Client: My target is the enamine deaminase RidA: MRRRRSQMPLERKEYPDIAPAGPTYSRAVKAGNMLFISGCTARGTPSQGKSMMEQLDVTLGRLVGVAAAEGAGPGNFAKLTCFVTSIADYQLDSQEQRALFAKHFQEQYPANSLIEISALAEPGLDVEIEAIVILD

The starting minibinder is: MKRITVKSLEELKKLLADLLEAAENGELSDFERKEPIQIPYFDEKGNVKAIGNAWEDKDGNYKVSIFIFER

Predicted complex (target, then binder):
């Protein structure tokens, strides 16, 4: 069977001034009206190695920034998947966590999963979030 | 959700201040208060440099915020 996928072309997008991607993935992939954003972190920012809430703020800002570059707003986020290195630490600052989500999403919250993992790709990273955004 | 694009951080800050003042003075209609506003600042190259937000929270308080991508 030959590869005949031209009827649904994927657009692979990069946003180096917002959230540079690594060498083996795209920052985002657009498929029709759906935008799949690779997991963002605080990597390469002053917040890397800082508190989990500082990293959360940068991470959410990066996701919303990528969507904004495609003309989408916070209300267009359908799904997040949140990976944290410690749910206990994440929930200790629950008031600040809620304020950050309210601020970035204007209280228009996406569907979400919260998952504890043992590590992220670089030292000092404690939060990674991937997203699916509906364009239009 | 309403989207208003600006071309400077100064313009972003002024618009948010004006919105907050209008909300405090009772000058925003019920519809205007309930429609969230996003205000991205794009530089000359089209890169997003900051995002402003204005919305009414669940307690009825009008809120504004800025997230800046620059260091």
């Amino acid at each position: 069977m030959r590869r005949r996928r031209s009827q649904m072309p994927l657009e692979r997008k990069e946003y180096p001034d917002i959230a540079p991607a690594g060498p083996t993935y795209s920052r985002a992939v657009k498929a029709g009206n759906m935008l799949f954003i690779s997991g963002c972190t605080a990597r390469g920012t002053p917040s890397q190695g800082k508190s989990m809430m500082e990293q959360l703020d940068v991470t959410l800002g990066r996701l919303v920034g990528v969507a904004a570059a495609e003309g989408a707003g916070p209300g267009n986020f359908a799904k997040l998947t949140c990976f944290v290195t410690s749910i206990a630490d994440y929930q200790l600052d629950s008031q600040e966590q809620r304020a950050l989500f309210a601020k970035h999403f204007q209280e228009q919250y996406p569907a979400n999963s919260l998952i504890e993992i043992s590590a992220l790709a670089e030292p000092g990273l404690d939060v990674e979030i991937e997203a699916i955004v509906i364009l239009d | 959700m309403k989207r208003i694009t600006v071309k400077s951080l100064e313009e972003l800050k002024k618009l948010l201040a004006d919105l907050l003042e209008a909300a405090e003075n009772g000058e925003l209609s019920d519809f205007e208060r309930k429609e969230p506003i996003q205000i991205p600042y794009f530089d000359e190259k089209g890169n997003v440099k900051a995002i402003g937000n204005a919305w009414e929270d669940k307690d009825g308080n009008y809120k504004v915020s800025i997230f800046i991508f620059e260091r």

Where does it sit?

Consultant: Its sheet lies across the target helix running through D57, G61, V64, G65 and A68, and reaches the target loops around I18, G73 and Q106. All structures and binding effects here are model predictions, not experimental findings.

Client: If Q38L+I51L+R71Y goes into the binder, is the complex more or less stable?

Consultant: More stable, by prediction, so this mutant becomes the current lead. On the binder's second strand, Q38 only grazes the target, whereas L38 rests on target P74, plausibly a better partner for a nonpolar side chain. L51 keeps the contact with target V64, while Y71 gives up target P46 and brushes D17 and I18. Binder W55 also gains a hydrogen bond to target E107. No single mutation can take the credit.

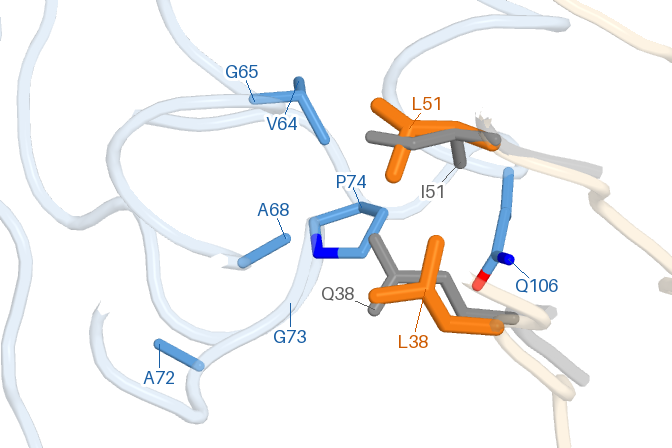
Binder Q38L and I51L near target V64 and P74, with old side chains gray, new ones orange and target residues blue. The close-ups each come from a single predicted structure, whose polar contacts are dashed; the discussion ignores those that don't recur across predictions.

Client: Is L51V+I68D harmful or helpful to the complex?

Consultant: Harmful, the model says. The shorter V51, on the third strand, hardly reaches target V64, and binder position 68 has no lasting target contact either way. Binder V48 shifts from target I18 and G65 to A69, and the W55 hydrogen bond goes. Thinner packing over the helix may be the cost.

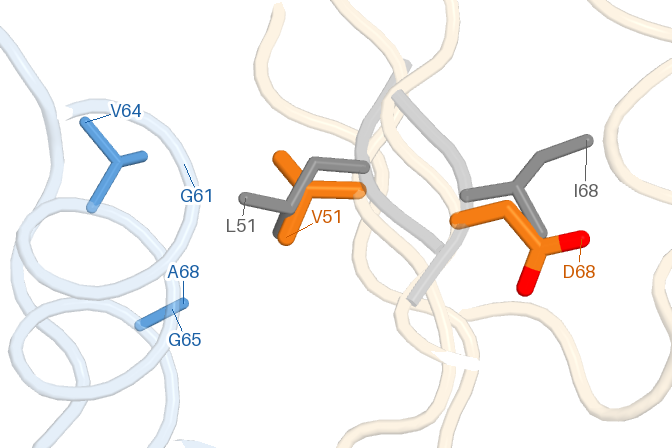
Binder L51V and I68D, with target G61, V64, G65 and A68.

Client: Relative to the current lead, is N47R+A54H a tighter or looser binder?

Consultant: Much looser in the prediction, with no reliable placement on the target. In the lead, loop residue N47 hydrogen-bonds to target D17, and A54 skims target Q106. Arginine might seem a natural partner for aspartate, but both replacements are bulkier, and either might not fit.

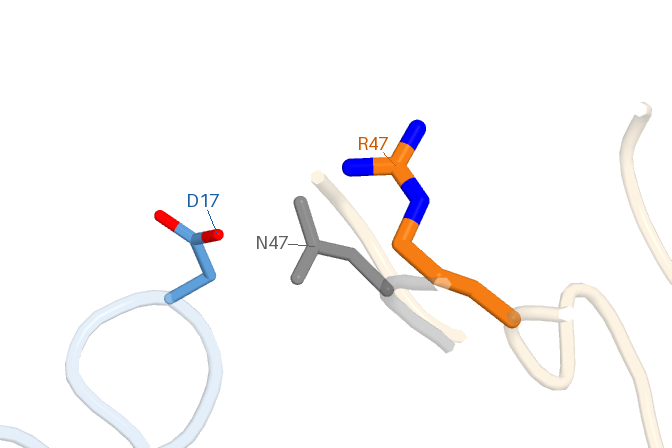
Binder N47R beside target D17, laid onto the earlier design's pose.

Client: I'm deciding whether to order L38F+L51V. Does it bind better or worse?

Consultant: Better; predicted binding improves, and it becomes the current lead. Where L38 touches only target P74, F38 covers V64, A68, G73 and P74. Those small and nonpolar residues offer a surface that suits a flat ring. V51 has no stable contact, so the ring may be taking over at V64. Binder F42 also settles against target A68.

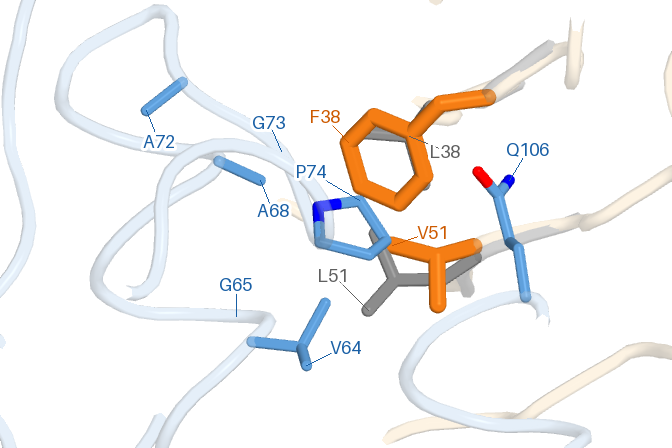
Binder L38F and L51V, with target V64, A68, G73 and P74.

Client: What does M1S+R3N+V48Y do to the stability of the complex?

Consultant: It is predicted to fall sharply, and the binder has no dependable pose. In the lead, M1 lies on target G73, R3 hydrogen-bonds to the backbone of target A68 and A72, and V48 sits against target I18 and G65. Tyrosine may be too large for that last spot, but three mutations together obscure the cause.

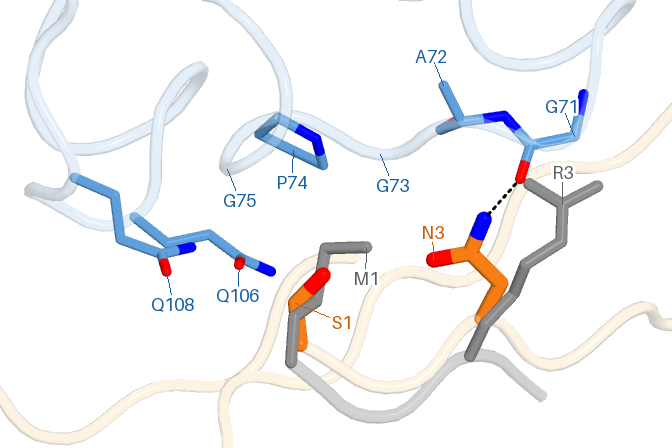
Binder M1S and R3N near target G71, A72 and G73.

Client: Does F38L+V48Q help or harm?

Consultant: It does great harm in the model, which cannot place the binder convincingly. The mutant removes the ring over target V64, A68, G73 and P74, and puts a polar amide where V48 meets target I18 and G65. Leucine at 38 is workable in earlier designs, so glutamine is a suspect, though it isn't tested alone.

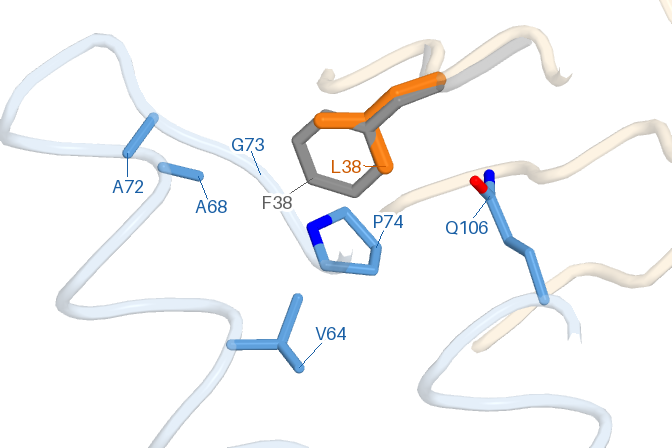
Binder F38L laid onto the earlier design's pose, with target V64, A68, G73 and P74.

Client: Is M1T+P40I+S65N tighter or looser?

Consultant: Looser, as computed. T1 trades packing on target G73 for a hydrogen bond to Q108, I40 presses on target A68 where proline only grazes it, and N65 keeps the contact with target K103. Binder R3 rearranges, losing its bond to target A68 but gaining one to G71 and a salt bridge with D136. The contacts don't clearly explain the drop.

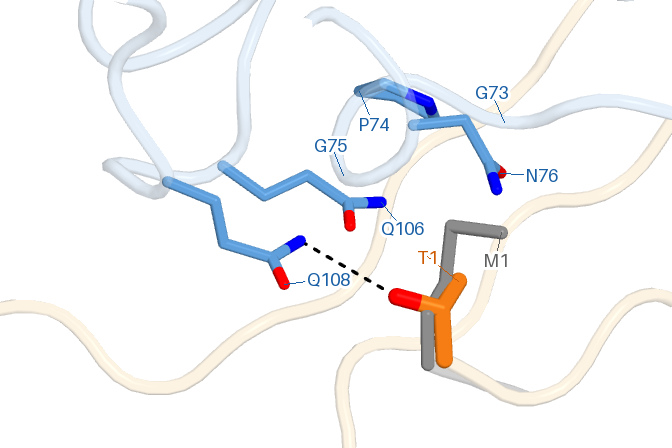
Binder M1T near target G73 and Q108.

Client: Would P40F+N53A+W55Y bind better or worse if I ordered it?

Consultant: Far worse, by prediction, with no trustworthy pose. In the lead, third-strand N53 hydrogen-bonds to target Q106 and the K103 backbone, while W55 lies across target K103, Q106 and E107 and bonds to E107. Alanine cannot make those side-chain bonds, and tyrosine covers less than tryptophan. Replacing P40, near target A68, with a large ring could also contribute.

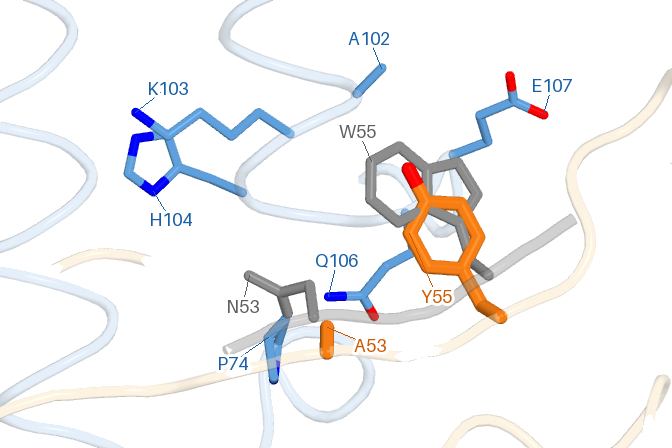
Binder W55Y and N53A, with target K103, Q106 and E107.

Client: With D57K+E70F, is the complex more or less stable?

Consultant: Much less stable in the model, and the binder's position becomes uncertain. Binder D57 sits close to the like-charged target E107, so lysine looks attractive on paper, and binder E70 only brushes target P46. Those contacts don't account for so large a loss.

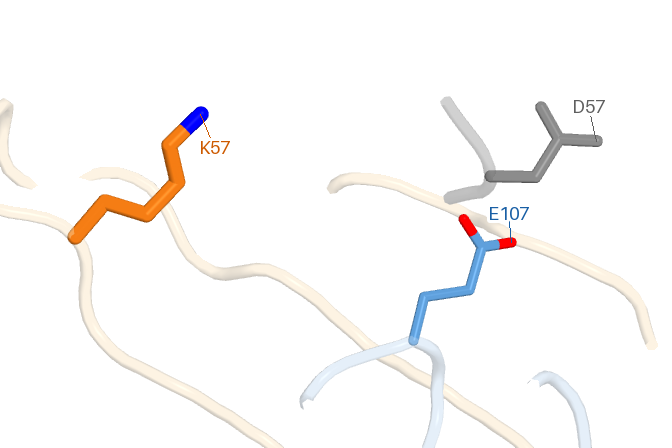
Binder D57K beside target E107, laid onto the earlier design's pose.

Client: Is F38W+F42I+W55L helpful or harmful?

Consultant: Very harmful, the prediction says, leaving no credible pose. Three aromatic contacts change together: F38 over target V64 and P74, F42 on target A68 and A69, and W55 along target K103, Q106 and E107. Tryptophan may overfill the first site, while leucine cannot supply the hydrogen bond to E107.

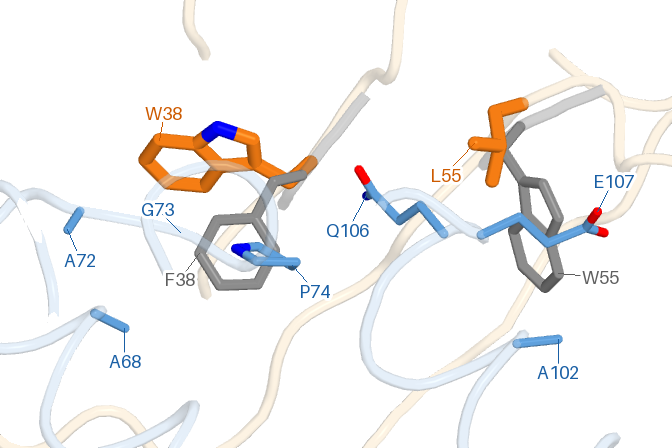
Binder F38W and W55L laid onto the earlier design's pose, with target P74, Q106 and E107.

Client: Does R3M+E24Q bind more tightly or more loosely?

Consultant: Neither; predicted affinity about matches the current lead, which stays. On the first strand, M3 gives up the arginine's hydrogen bonds to the backbone of target A68 and A72 and simply leans on A72. Position 24, in the binder's helix, makes no lasting target contact. Those bonds appear dispensable, perhaps because packing replaces them.

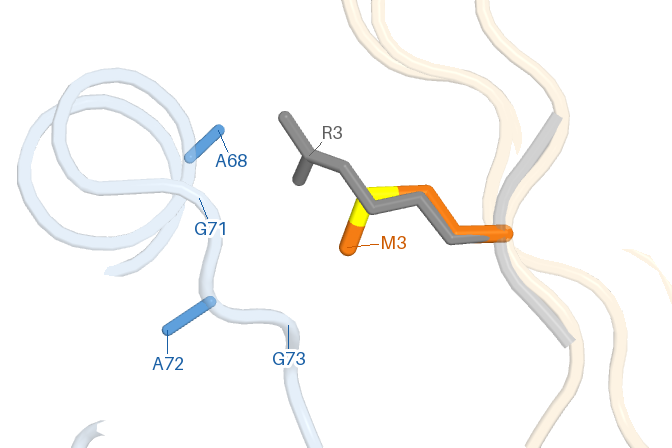
Binder R3M with target A68, G71 and A72.

Client: I'm considering F67Y+E70I+Y71L. Better or worse?

Consultant: Worse; computed binding drops. On the fourth strand, Y67 touches the same target residues as F67, namely D57, V58, G61 and H104, but its hydroxyl finds no hydrogen bond there. I70 gains packing on target P46, while L71 keeps target D17 and loses I18. An unpaired hydroxyl or the lost terminal ring could be responsible.

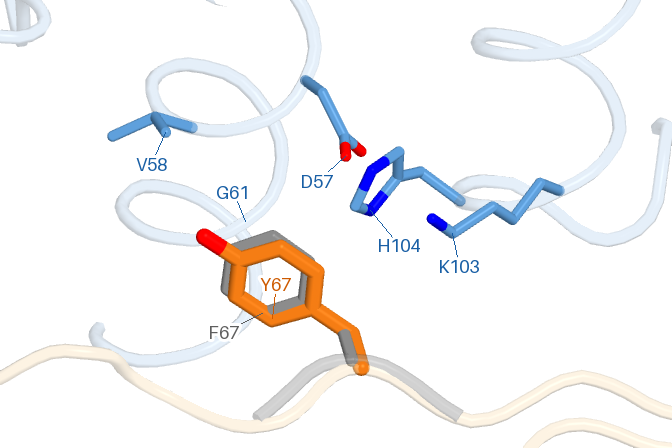
Binder F67Y with target D57, V58, G61 and H104.

Client: Would R3L+D57Q make the complex more or less stable?

Consultant: Far less stable, as modelled. L3 loses the arginine's backbone bonds and hardly touches target G71. Q57 removes the like charge near target E107 but makes little contact. Binder N53 also loses its bond to the target K103 backbone, and binder P36 leaves target Q108. Both mutants that replace binder D57 fare badly, so it may have a role the contacts don't show.

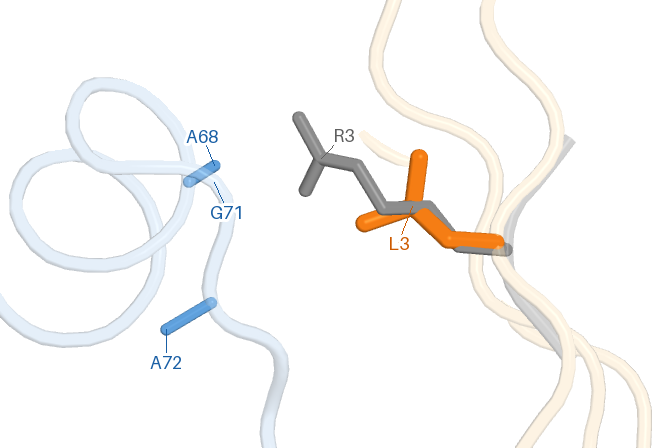
Binder R3L with target A68, G71 and A72.

Client: Does R3M+I68D harm or help?

Consultant: It helps, by prediction, and becomes the current lead. M3 rests against target G71 and A72, while binder D68 has no regular target contact. Binder V48 moves from target G65 onto A68 and A69, as F42 eases off A68. R3M is neutral alongside E24Q, and I68D appears in a weaker mutant, so the gain seems to depend on context. The contacts don't say why.

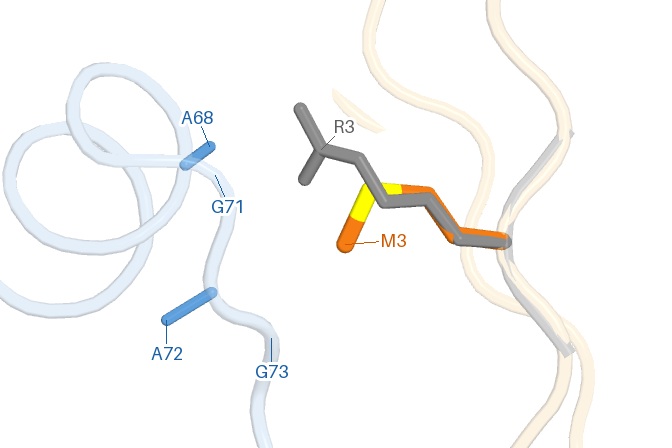
Binder R3M with target G71, A72 and G73.

Client: Is S65T+F69W a tighter or looser binder?

Consultant: Looser, the model predicts. T65 still meets target K103. W69 keeps the phenylalanine's contacts with target I18, G61 and G65, adding R62 and a hydrogen bond to the G61 backbone. However, binder N47 and W55 lose their bonds to target D17 and E107, and V48 leaves target A68. The larger ring may gain locally while unseating the rest.

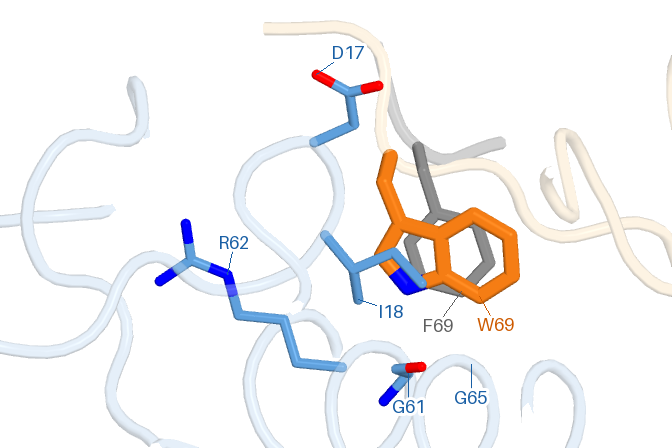
Binder F69W with target I18, G61, R62 and G65.

Client: If I order M3F+F42R, should I expect better or worse binding?

Consultant: Neither; predicted binding is about the same, and the lead stands. F3 extends the methionine's packing to target G73, and R42 replaces a glancing contact with a hydrogen bond to the target A68 backbone. Binder N47 loses its bond to target D17, and P36 leaves target Q108, so gains and losses may cancel.

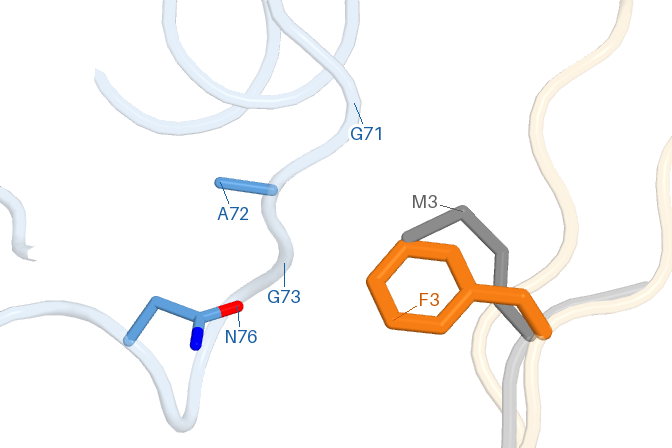
Binder M3F with target G71, A72 and G73.

Client: And is the complex more or less stable with M1D+F42R?

Consultant: About equally stable in the prediction, so the lead is unchanged. D1 exchanges packing on target G73 for hydrogen bonds to target Q108 and the G75 backbone. R42 again bonds to the target A68 backbone, and the link from N47 to target D17 again disappears. This edge seems to accept polar or nonpolar contacts.

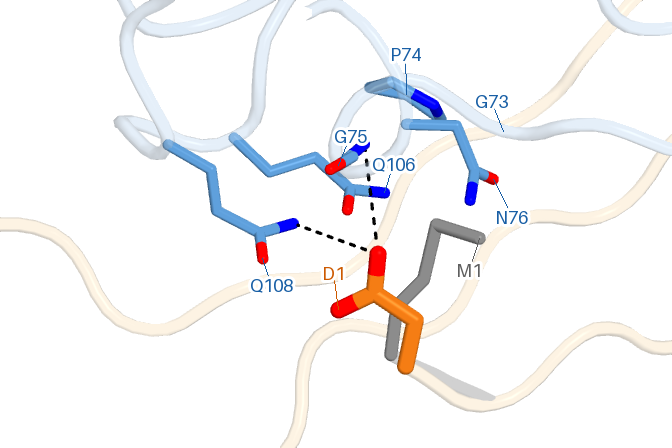
Binder M1D with target G73, G75 and Q108.

Client: Which design comes out best overall?

Consultant: The current lead, which carries R3M+Q38F+I51V+I68D+R71Y and is predicted to bind far better than the starting design: MKMITVKSLEELKKLLADLLEAAENGELSDFERKEPIFIPYFDEKGNVKAVGNAWEDKDGNYKVSIFDFEY

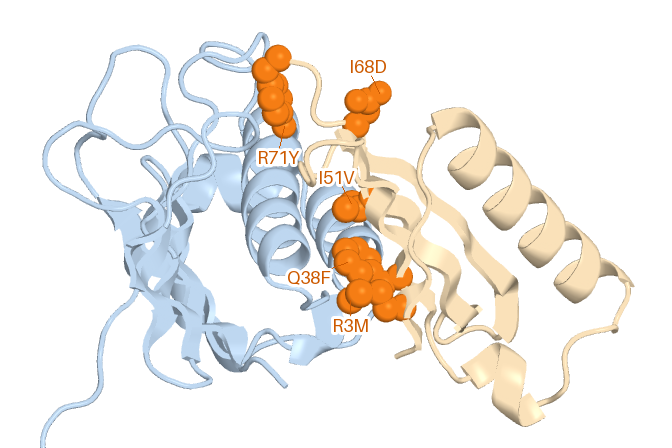
The whole final complex, with the target pale blue, the binder pale orange and side chains that differ from the start as orange spheres.

Client: So what does this target want from a binder?

Consultant: The predictions favor flat, nonpolar rings over its glycine- and alanine-rich helix and neighboring loops. Binder F38 covers target V64, A68, G73 and P74, F67 covers target V58, G61 and H104, and F69 covers target I18, G61 and G65. A small hydrophobic residue suits binder position 48, and Y71 finishes against target T45, P46 and V58.

Target Q106 and E107 supply the polar anchor, through backbone hydrogen bonds from binder I37 and K58 and side-chain bonds from N53 and W55, whose broad ring also lies on target K103. Binder positions 1, 3 and 42 tolerate some variety.

The predictions discourage enlarging the rings at 38, 67 and 69, putting bulky or polar residues at 48, and replacing binder N53, W55 or D57, even though that aspartate faces a like charge. Every mutation comes paired with others, so these are tendencies, and extra contacts alone do not guarantee better predicted binding.